Fitting an antibody to IspD

How does an antibody grip a surface where oily side chains lie among flexible, charged lysines? Burying the first is favorable, but taking water away from the second is costly unless polar partners replace it. That is the problem at this site on IspD, the 2-C-methyl-D-erythritol 4-phosphate cytidylyltransferase of Wigglesworthia glossinidia brevipalpis.

The target sequence is: MINHPEIIVIFPAAGIGKRMGYKYPKQYIKIKNKTILEHSISLFIDKIYVKKILIAINKKDYWFNKLSILKNKKINIVIGGKSRTESVISALKFVSKVDWVLVHDAVRPCLHKNDLNKLLKVINISPFGAILAAPIYDTVKKSYGNFISHTIKRNKLWRALTPQLFNLKILINCLKIITSKGEIITDESSALEKCGYKLNLVHGRSDNIKITYPEDLNFANFFINNIKE

The starting antibody Fv is: VH: QVQLVQSGAEVKKPGSSVKVSCKASGYTFSDYAMHWVRQAPGQGLEWIGYIIPIFGTAEYNQKFKDKATITADESTNTAYMELSSLRSEDTAVYYCAREGYESSGYLFDYWGQGTLVTVSS VL: DIQMTQSPSTLSASVGDRVTITCSASSSISDMHWYQQKPGKAPKLLIYAASSLESGVPARFSGSGSGTEFTLTISSLQPDDFATYYCQQYNSYPYTFGQGTKVEVK

The two are predicted to dock like this:
Amino acid sequence: MINHPEIIVIFPAAGIGKRMGYKYPKQYIKIKNKTILEHSISLFIDKIYVKKILIAINKKDYWFNKLSILKNKKINIVIGGKSRTESVISALKFVSKVDWVLVHDAVRPCLHKNDLNKLLKVINISPFGAILAAPIYDTVKKSYGNFISHTIKRNKLWRALTPQLFNLKILINCLKIITSKGEIITDESSALEKCGYKLNLVHGRSDNIKITYPEDLNFANFFINNIKE
Amino acid sequence: QVQLVQSGAEVKKPGSSVKVSCKASGYTFSDYAMHWVRQAPGQGLEWIGYIIPIFGTAEYNQKFKDKATITADESTNTAYMELSSLRSEDTAVYYCAREGYESSGYLFDYWGQGTLVTVSS
Amino acid sequence: DIQMTQSPSTLSASVGDRVTITCSASSSISDMHWYQQKPGKAPKLLIYAASSLESGVPARFSGSGSGTEFTLTISSLQPDDFATYYCQQYNSYPYTFGQGTKVEVK
């Protein structure tokens, strides 16, 4: 009876955001009267194929309860862990009856609809998944302390972005394997890589920025103004 | 504003086929499901099936799975429904309807004007 | 399949009357919708999620119910309200409609 793709989206949002210098987590900083978290969710919430949105928050998070987005029945809260990986695993415990999941950063408020659509079309051509990525344009240097060690060839190098699209069963299994070995990963796609799965790269826009430093707020404010549905 | 504009009325002989179009405007076509619903003369509404254009896969009411073929063309923002092996009981008005989501559920918020398909011997 | 059964099939009423239409589901459902259809026109959404009024729909329309029993009420019938009304479940595929209730001039 249910054979069409339905997708669950996971937002790991349990982090504190120390690098921004604010007294509260950076995902709750407002741009245009909406929090960064709300901007990051907004592209997904009205999509007919999005069944549920799982937001992994810190157990001591007292900012989320004030957001009007909680009124939406698609929004569900889980308690995250000490790491991004633990937060995603916590959310996956509540995922069922779907074949595909998206994982998206809580602080990427500038995602374009066309990039999301390109990523999702990989469902038709891959059993495993894909990530959005952008080419590296600047010369890349490896450091040794405060000195340049050498230049890394940038051809065929990509910045990993989110969302990242995964087969549910494969993601769960790979994360179990990685955590059993005690390995630390920075994104979920590396878990599949380490398990030998071939993920697609989908060329995404460079303005899909992750808000990391205070100056990124100015960029995000500008880019959000240029997003059109 | 959202609009769904369907192709014109058709008169067909038994055993033939017909393809009804539904051109969408005023919204992002690939983000919403497009449903087909029929209404025989003097009768109620009957759900046929749907497609989500971004995935290109269609789902059907079991009653219609051998009768109807639903497709979508993202480049023209147009959904299609083809009915095969037409019989007189297939005479009906055929509607396309957009399925959207409000905070409390799924609903058919916009409908096409309907396409009368008449099958006569 | 979830069957939706409307009562009555036809209702004769005068302007100003209070009109009540019922819809029964063959199994418990979370929510359902009500549509209005005038001759030669596509259906128009009135009530979604059993009780929520669609934008632009007059306040004389209301919906209630849960589980297997639902009602549509028109508090004071107006001339524009003579039409056929359908309930629809969206709990599971196939989506199914009630057979319709025609509200006509007495």

Nothing here is measured: the structures are predicted, and every binding outcome is inferred from them. H: and L: mark the antibody's heavy and light chains, each numbered sequentially, and residues without a prefix belong to the target. Each variant is compared with its parent, the best design so far.

What does H:Y27G + H:S104E do, removing a ring from CDR-H1 and adding an acid to CDR-H3? It ranks better and becomes the parent. The starting antibody has no reliable placement on the target, whereas this one settles with H:Glu104 grazing Lys73 and H:Gly27 making no lasting contact. Charge attraction or a more flexible loop might help, but neither swap is isolated.

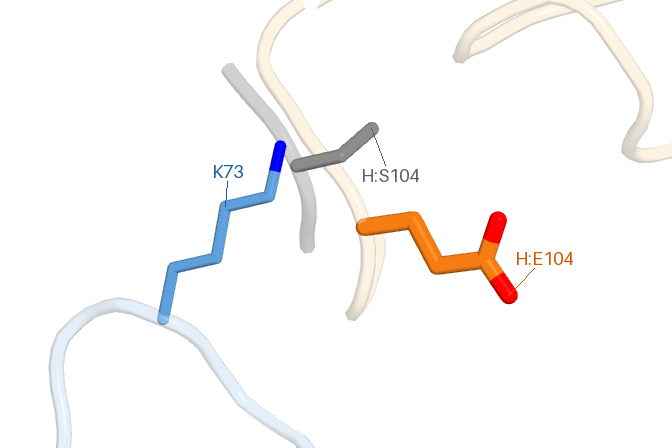
H:S104E is shown with Lys73, with the old side chain gray, the new one orange and the target blue. Throughout, dashed lines are the polar contacts of just the one model drawn; the discussion ignores those that don't recur across predictions.

How about L:S92D + L:Y93W, in CDR-L3? This variant ranks worse. In the parent, L:Tyr93 rests against Ile2 while L:Ser92 has no stable partner; after the swaps, the antibody's position is uncertain. Either the larger ring or the added charge could be responsible.

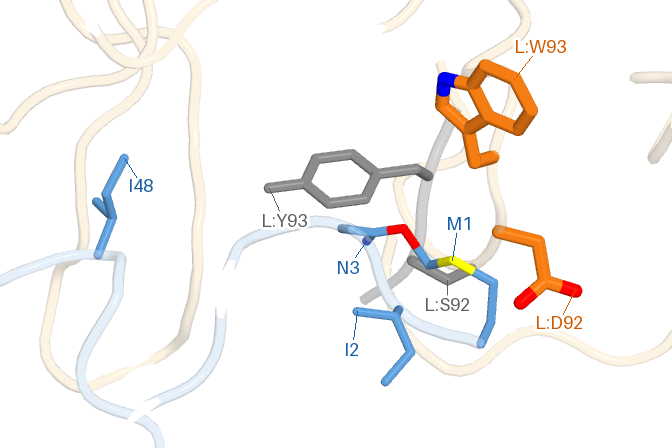
L:S92D + L:Y93W is shown with Met1, Ile2, Asn3 and Ile48.

What if the same loop takes L:Y90E alone? The antibody is predicted to bind far more weakly. L:Tyr90 has no steady target contact in this parent, so lost contacts cannot explain why the variant no longer docks reliably. The ring may support neighboring loops in a way that a charged side chain cannot.

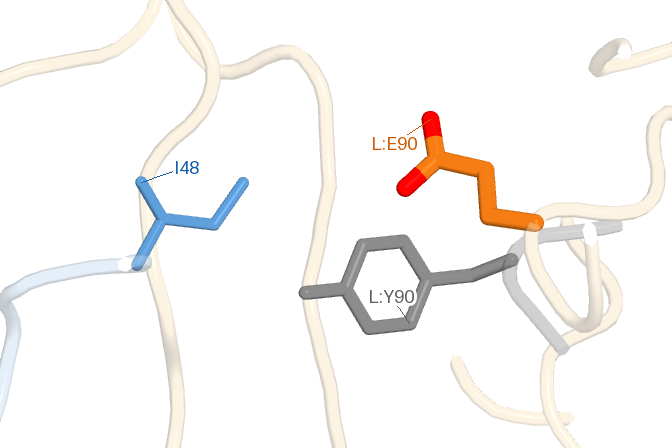
L:Y90E is shown with Ile48.

Where does H:Y50W + H:E104S lead, enlarging a CDR-H2 ring and restoring the CDR-H3 serine? It ranks about the same, and the parent stays. H:Trp50 lies against His4 and Ile48 but lacks the tyrosine's hydrogen bond to His4, while H:Ser104 meets Lys73 more fully. H:Tyr106 gains a hydrogen bond to the Lys47 backbone as H:Tyr101 leaves Lys74. The gains and losses plausibly cancel.

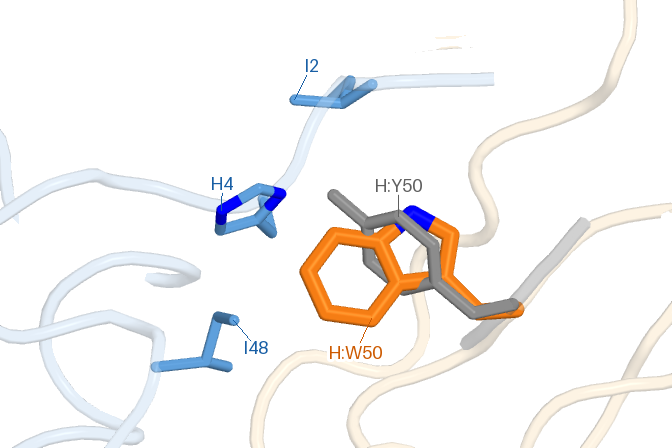
H:Y50W is shown with Ile2, His4 and Ile48.

What comes of L:I29V + L:D31Y + L:A49D, across CDR-L1 and CDR-L2? It probably ranks worse and is set aside. None of the original residues holds the target steadily, and of the new ones only L:Tyr31 does, leaning on Lys73. Again H:Tyr106 gains the Lys47 backbone and H:Tyr101 loses Lys74. Removing an acid near a lysine may cost more than the ring returns.

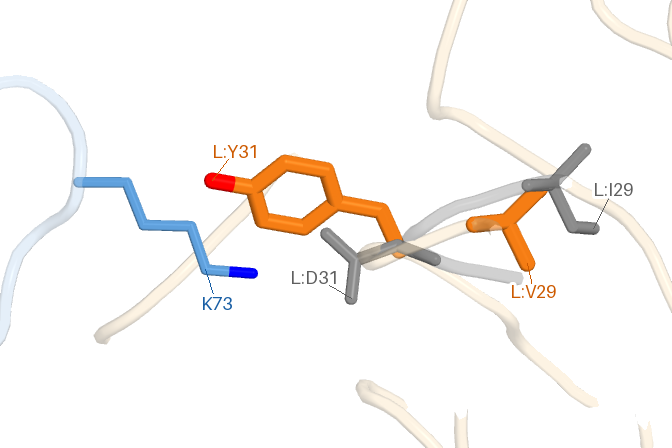
L:I29V + L:D31Y is shown with Lys73.

And two isoleucines, H:M34I + H:T57I? The ranking is essentially unchanged, so neither is kept. Position H:34 in CDR-H1 stays out of the interface. In CDR-H2, H:Ile57 presses on Asn3 and His4, which threonine only brushes, and H:Glu59 gains contact with His4. More contact need not mean tighter predicted binding.

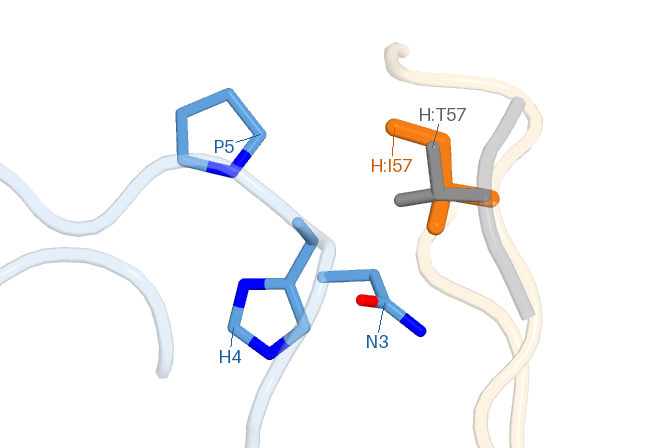
H:T57I is shown with Asn3, His4 and Pro5.

What should we expect from H:I54L + H:E99Q, moving a methyl branch in CDR-H2 and removing a charge in CDR-H3? The variant is predicted to bind far more tightly, and both swaps carry forward. H:Leu54 touches the same residues as isoleucine: Tyr49, Asn117, Leu120 and Lys121. H:Glu99 rests on Ile48, whereas H:Gln99 hydrogen-bonds to the Asp46 backbone. An amide can donate a hydrogen bond that a carboxylate cannot, and it avoids placing charge beside an oily residue. That is a likely explanation, though leucine's shape may contribute too. H:Glu59 also closes in on His4, and H:Glu104 on Lys73.

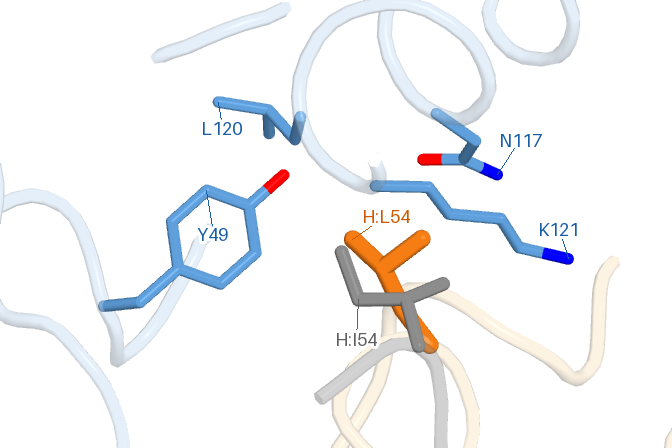
H:I54L is shown with Tyr49, Asn117, Leu120 and Lys121.

How does H:S30T + L:Y90H fare, in CDR-H1 and CDR-L3? It ranks slightly worse. Either residue at H:30 merely skims Asn117, but L:Tyr90 now sits against Ile48, and histidine gives that up. H:Thr28 gains a hydrogen bond to Glu229 and H:Asp31 a salt bridge to Lys113, while H:Tyr32 loses its bond to Lys113 and H:Glu104 its packing on Lys73. The exchange seems to fall just short.

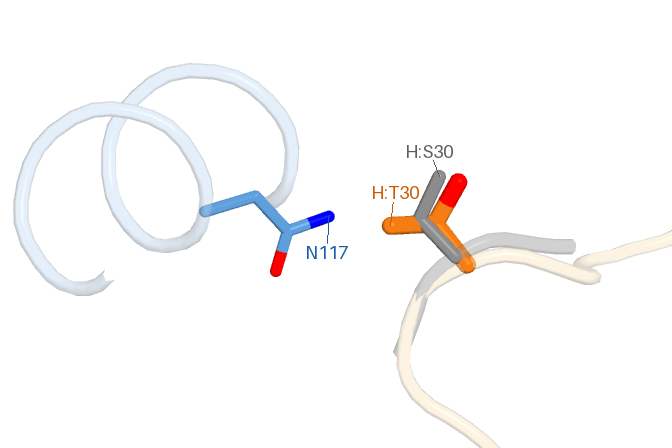
H:S30T is shown with Asn117.

What happens with H:L54I + H:Q99E + H:S103F, two reversions and a new CDR-H3 ring? Predicted binding is far weaker. The parent has leucine against Tyr49 and Leu120, glutamine bonded to Asp46 and H:Ser103 just reaching Asn72; the variant has no trustworthy placement. The reversions might suffice to explain this, so phenylalanine's share is unknown.

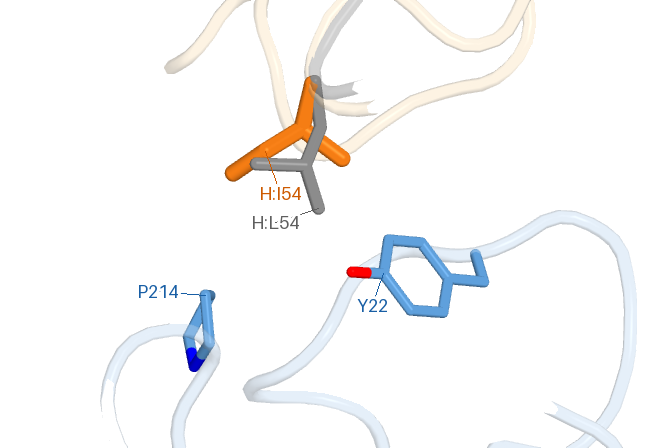
H:L54I is shown with Tyr22 and Pro214, with the parent laid onto the variant's pose.

Suppose CDR-H2 takes H:L54N + H:T57L: what then? The variant ranks far worse. H:Leu54 normally covers the patch around Tyr49 and Leu120, and H:Thr57 meets Asn3 and His4, but now no dependable complex emerges. Since H:57 tolerates isoleucine in an earlier parent, suspicion falls mainly on polar asparagine at an oily patch.

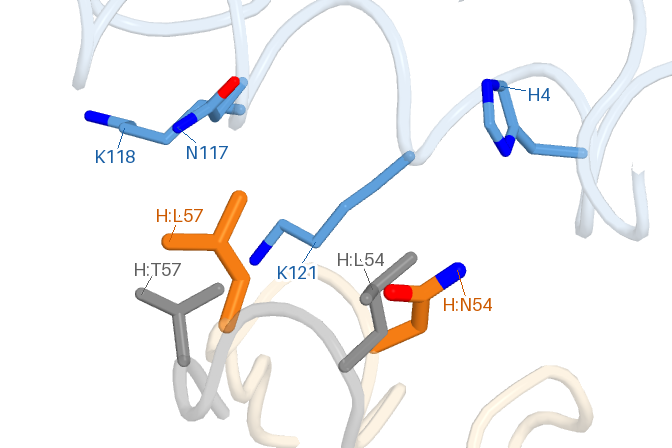
H:L54N + H:T57L is shown with His4, Asn117, Lys118 and Lys121, with the parent laid onto the variant's pose.

What about H:L54I + H:F55W + H:Q99E, pairing those two reversions with a larger CDR-H2 ring? This too ranks far worse. H:Trp55 keeps phenylalanine's contacts with Pro5, Tyr49 and Leu120, adds Ile7 and Ile123, and hydrogen-bonds to the Leu120 backbone. H:Ile54 keeps leucine's neighbors, but H:Glu99 trades the Asp46 bond for contact with Ile48. Whatever tryptophan offers, it apparently cannot offset the reversions.

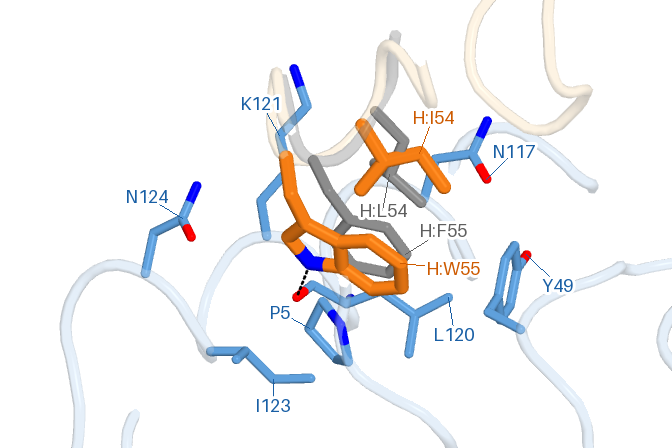
H:L54I + H:F55W is shown with Pro5, Tyr49, Leu120, Lys121 and Ile123.

How does H:T57I + H:E59Q + L:Y90H compare, changing CDR-H2 and CDR-L3 together? It is predicted to bind more weakly. H:Ile57 retains Asn3 and His4. H:Glu59 hydrogen-bonds to the backbone of those residues, while glutamine shifts to Met1 and Asn3. L:His90 again loses Ile48, and H:Phe55 slips off Leu120. New contacts with Lys73 and Lys74 do not appear to compensate.

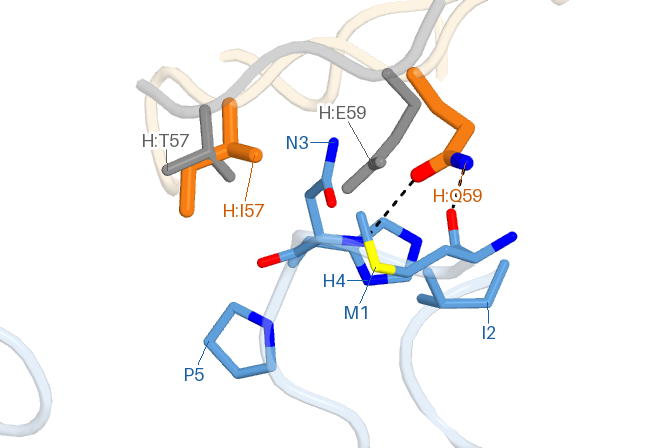
H:T57I + H:E59Q is shown with Met1 through Pro5.

What follows from H:E102R + H:E104S, which makes CDR-H3 more positive? It ranks better and is the new parent. H:Glu104 simply lies against Lys73, whereas H:Ser104 fits against both Asn72 and Lys73 and hydrogen-bonds to the lysine through its own backbone. H:Tyr106 also reaches Lys74. Neither residue at H:102 contacts the target steadily. The smaller serine may let the loop settle closer, but it brings no net gain alongside H:Y50W, so the arginine or the changed parent may matter.

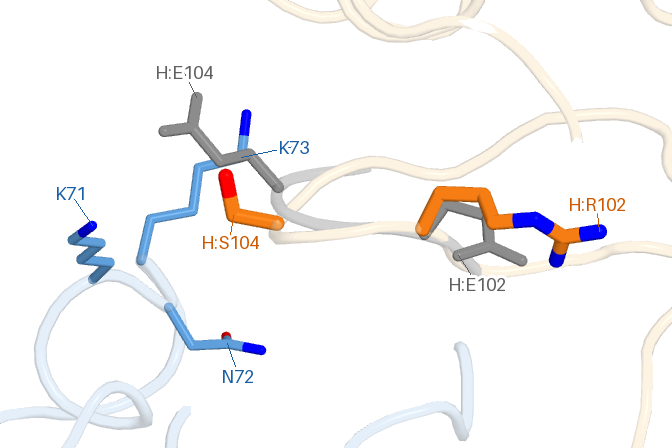
H:E102R + H:E104S is shown with Lys71, Asn72 and Lys73.

What does H:Q99K do, putting a positive charge at the base of CDR-H3? It ranks far worse. Lysine drops the Asp46 backbone bond and lies against Ile48, much as glutamate does. Other residues gain contact with Ile48 and Lys113, but H:Ile52 loses Tyr49, H:Thr57 loses His4, and H:Glu59 loses its bond to the His4 backbone. This single swap suggests that a neutral amide suits the position.

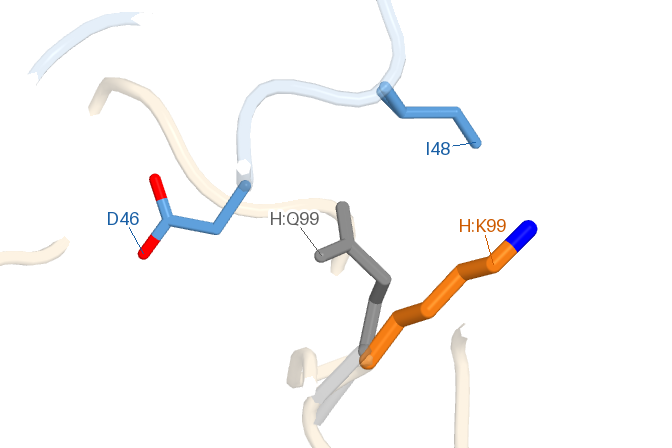
H:Q99K is shown with Asp46 and Ile48.

The best design carries H:Y27G + H:I54L + H:E99Q + H:E102R, with H:Ser104 restored. It ranks far better than the start, and its interface is predicted with confidence.

Its sequence is: VH: QVQLVQSGAEVKKPGSSVKVSCKASGGTFSDYAMHWVRQAPGQGLEWIGYIIPLFGTAEYNQKFKDKATITADESTNTAYMELSSLRSEDTAVYYCARQGYRSSGYLFDYWGQGTLVTVSS VL: DIQMTQSPSTLSASVGDRVTITCSASSSISDMHWYQQKPGKAPKLLIYAASSLESGVPARFSGSGSGTEFTLTISSLQPDDFATYYCQQYNSYPYTFGQGTKVEVK

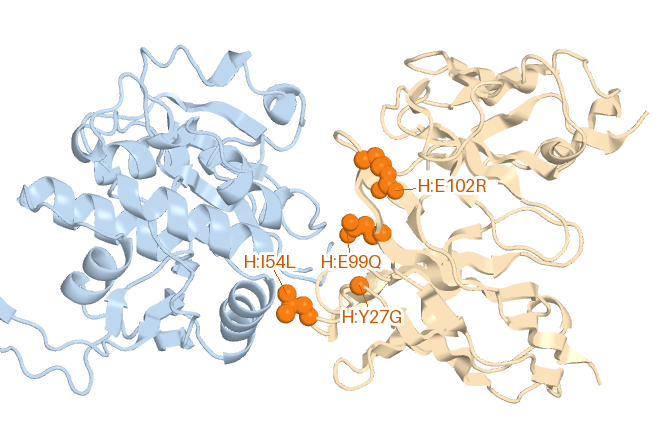
The final complex is shown with the target pale blue, the antibody pale orange and side chains that differ from the start as orange spheres.

So what does this target want? The predictions favor glutamine at H:99, bonded to the Asp46 backbone, and hydrophobic H:Leu54 and H:Phe55 against Tyr49 and Leu120. In the final model, H:Tyr50 and H:Glu59 hydrogen-bond to the target's amino-terminal stretch, L:Tyr93 covers Ile2, and L:Tyr90 and H:Tyr106 meet Ile48. H:Tyr101 and the small H:Ser103 and H:Ser104 engage the loop at Asn72 and Lys73. Acids pair with particular lysines: H:Asp31 with Lys47, H:Glu74 with Lys121 and L:Asp31 with Lys73.

The predictions disfavor lysine at H:99 and glutamate at L:90. Less directly, they argue against glutamate at H:99 and a polar residue at H:54. Even on this lysine-rich surface, they favor well-placed hydrogen bonds and matched hydrophobic patches over simply adding negative charge or bulk.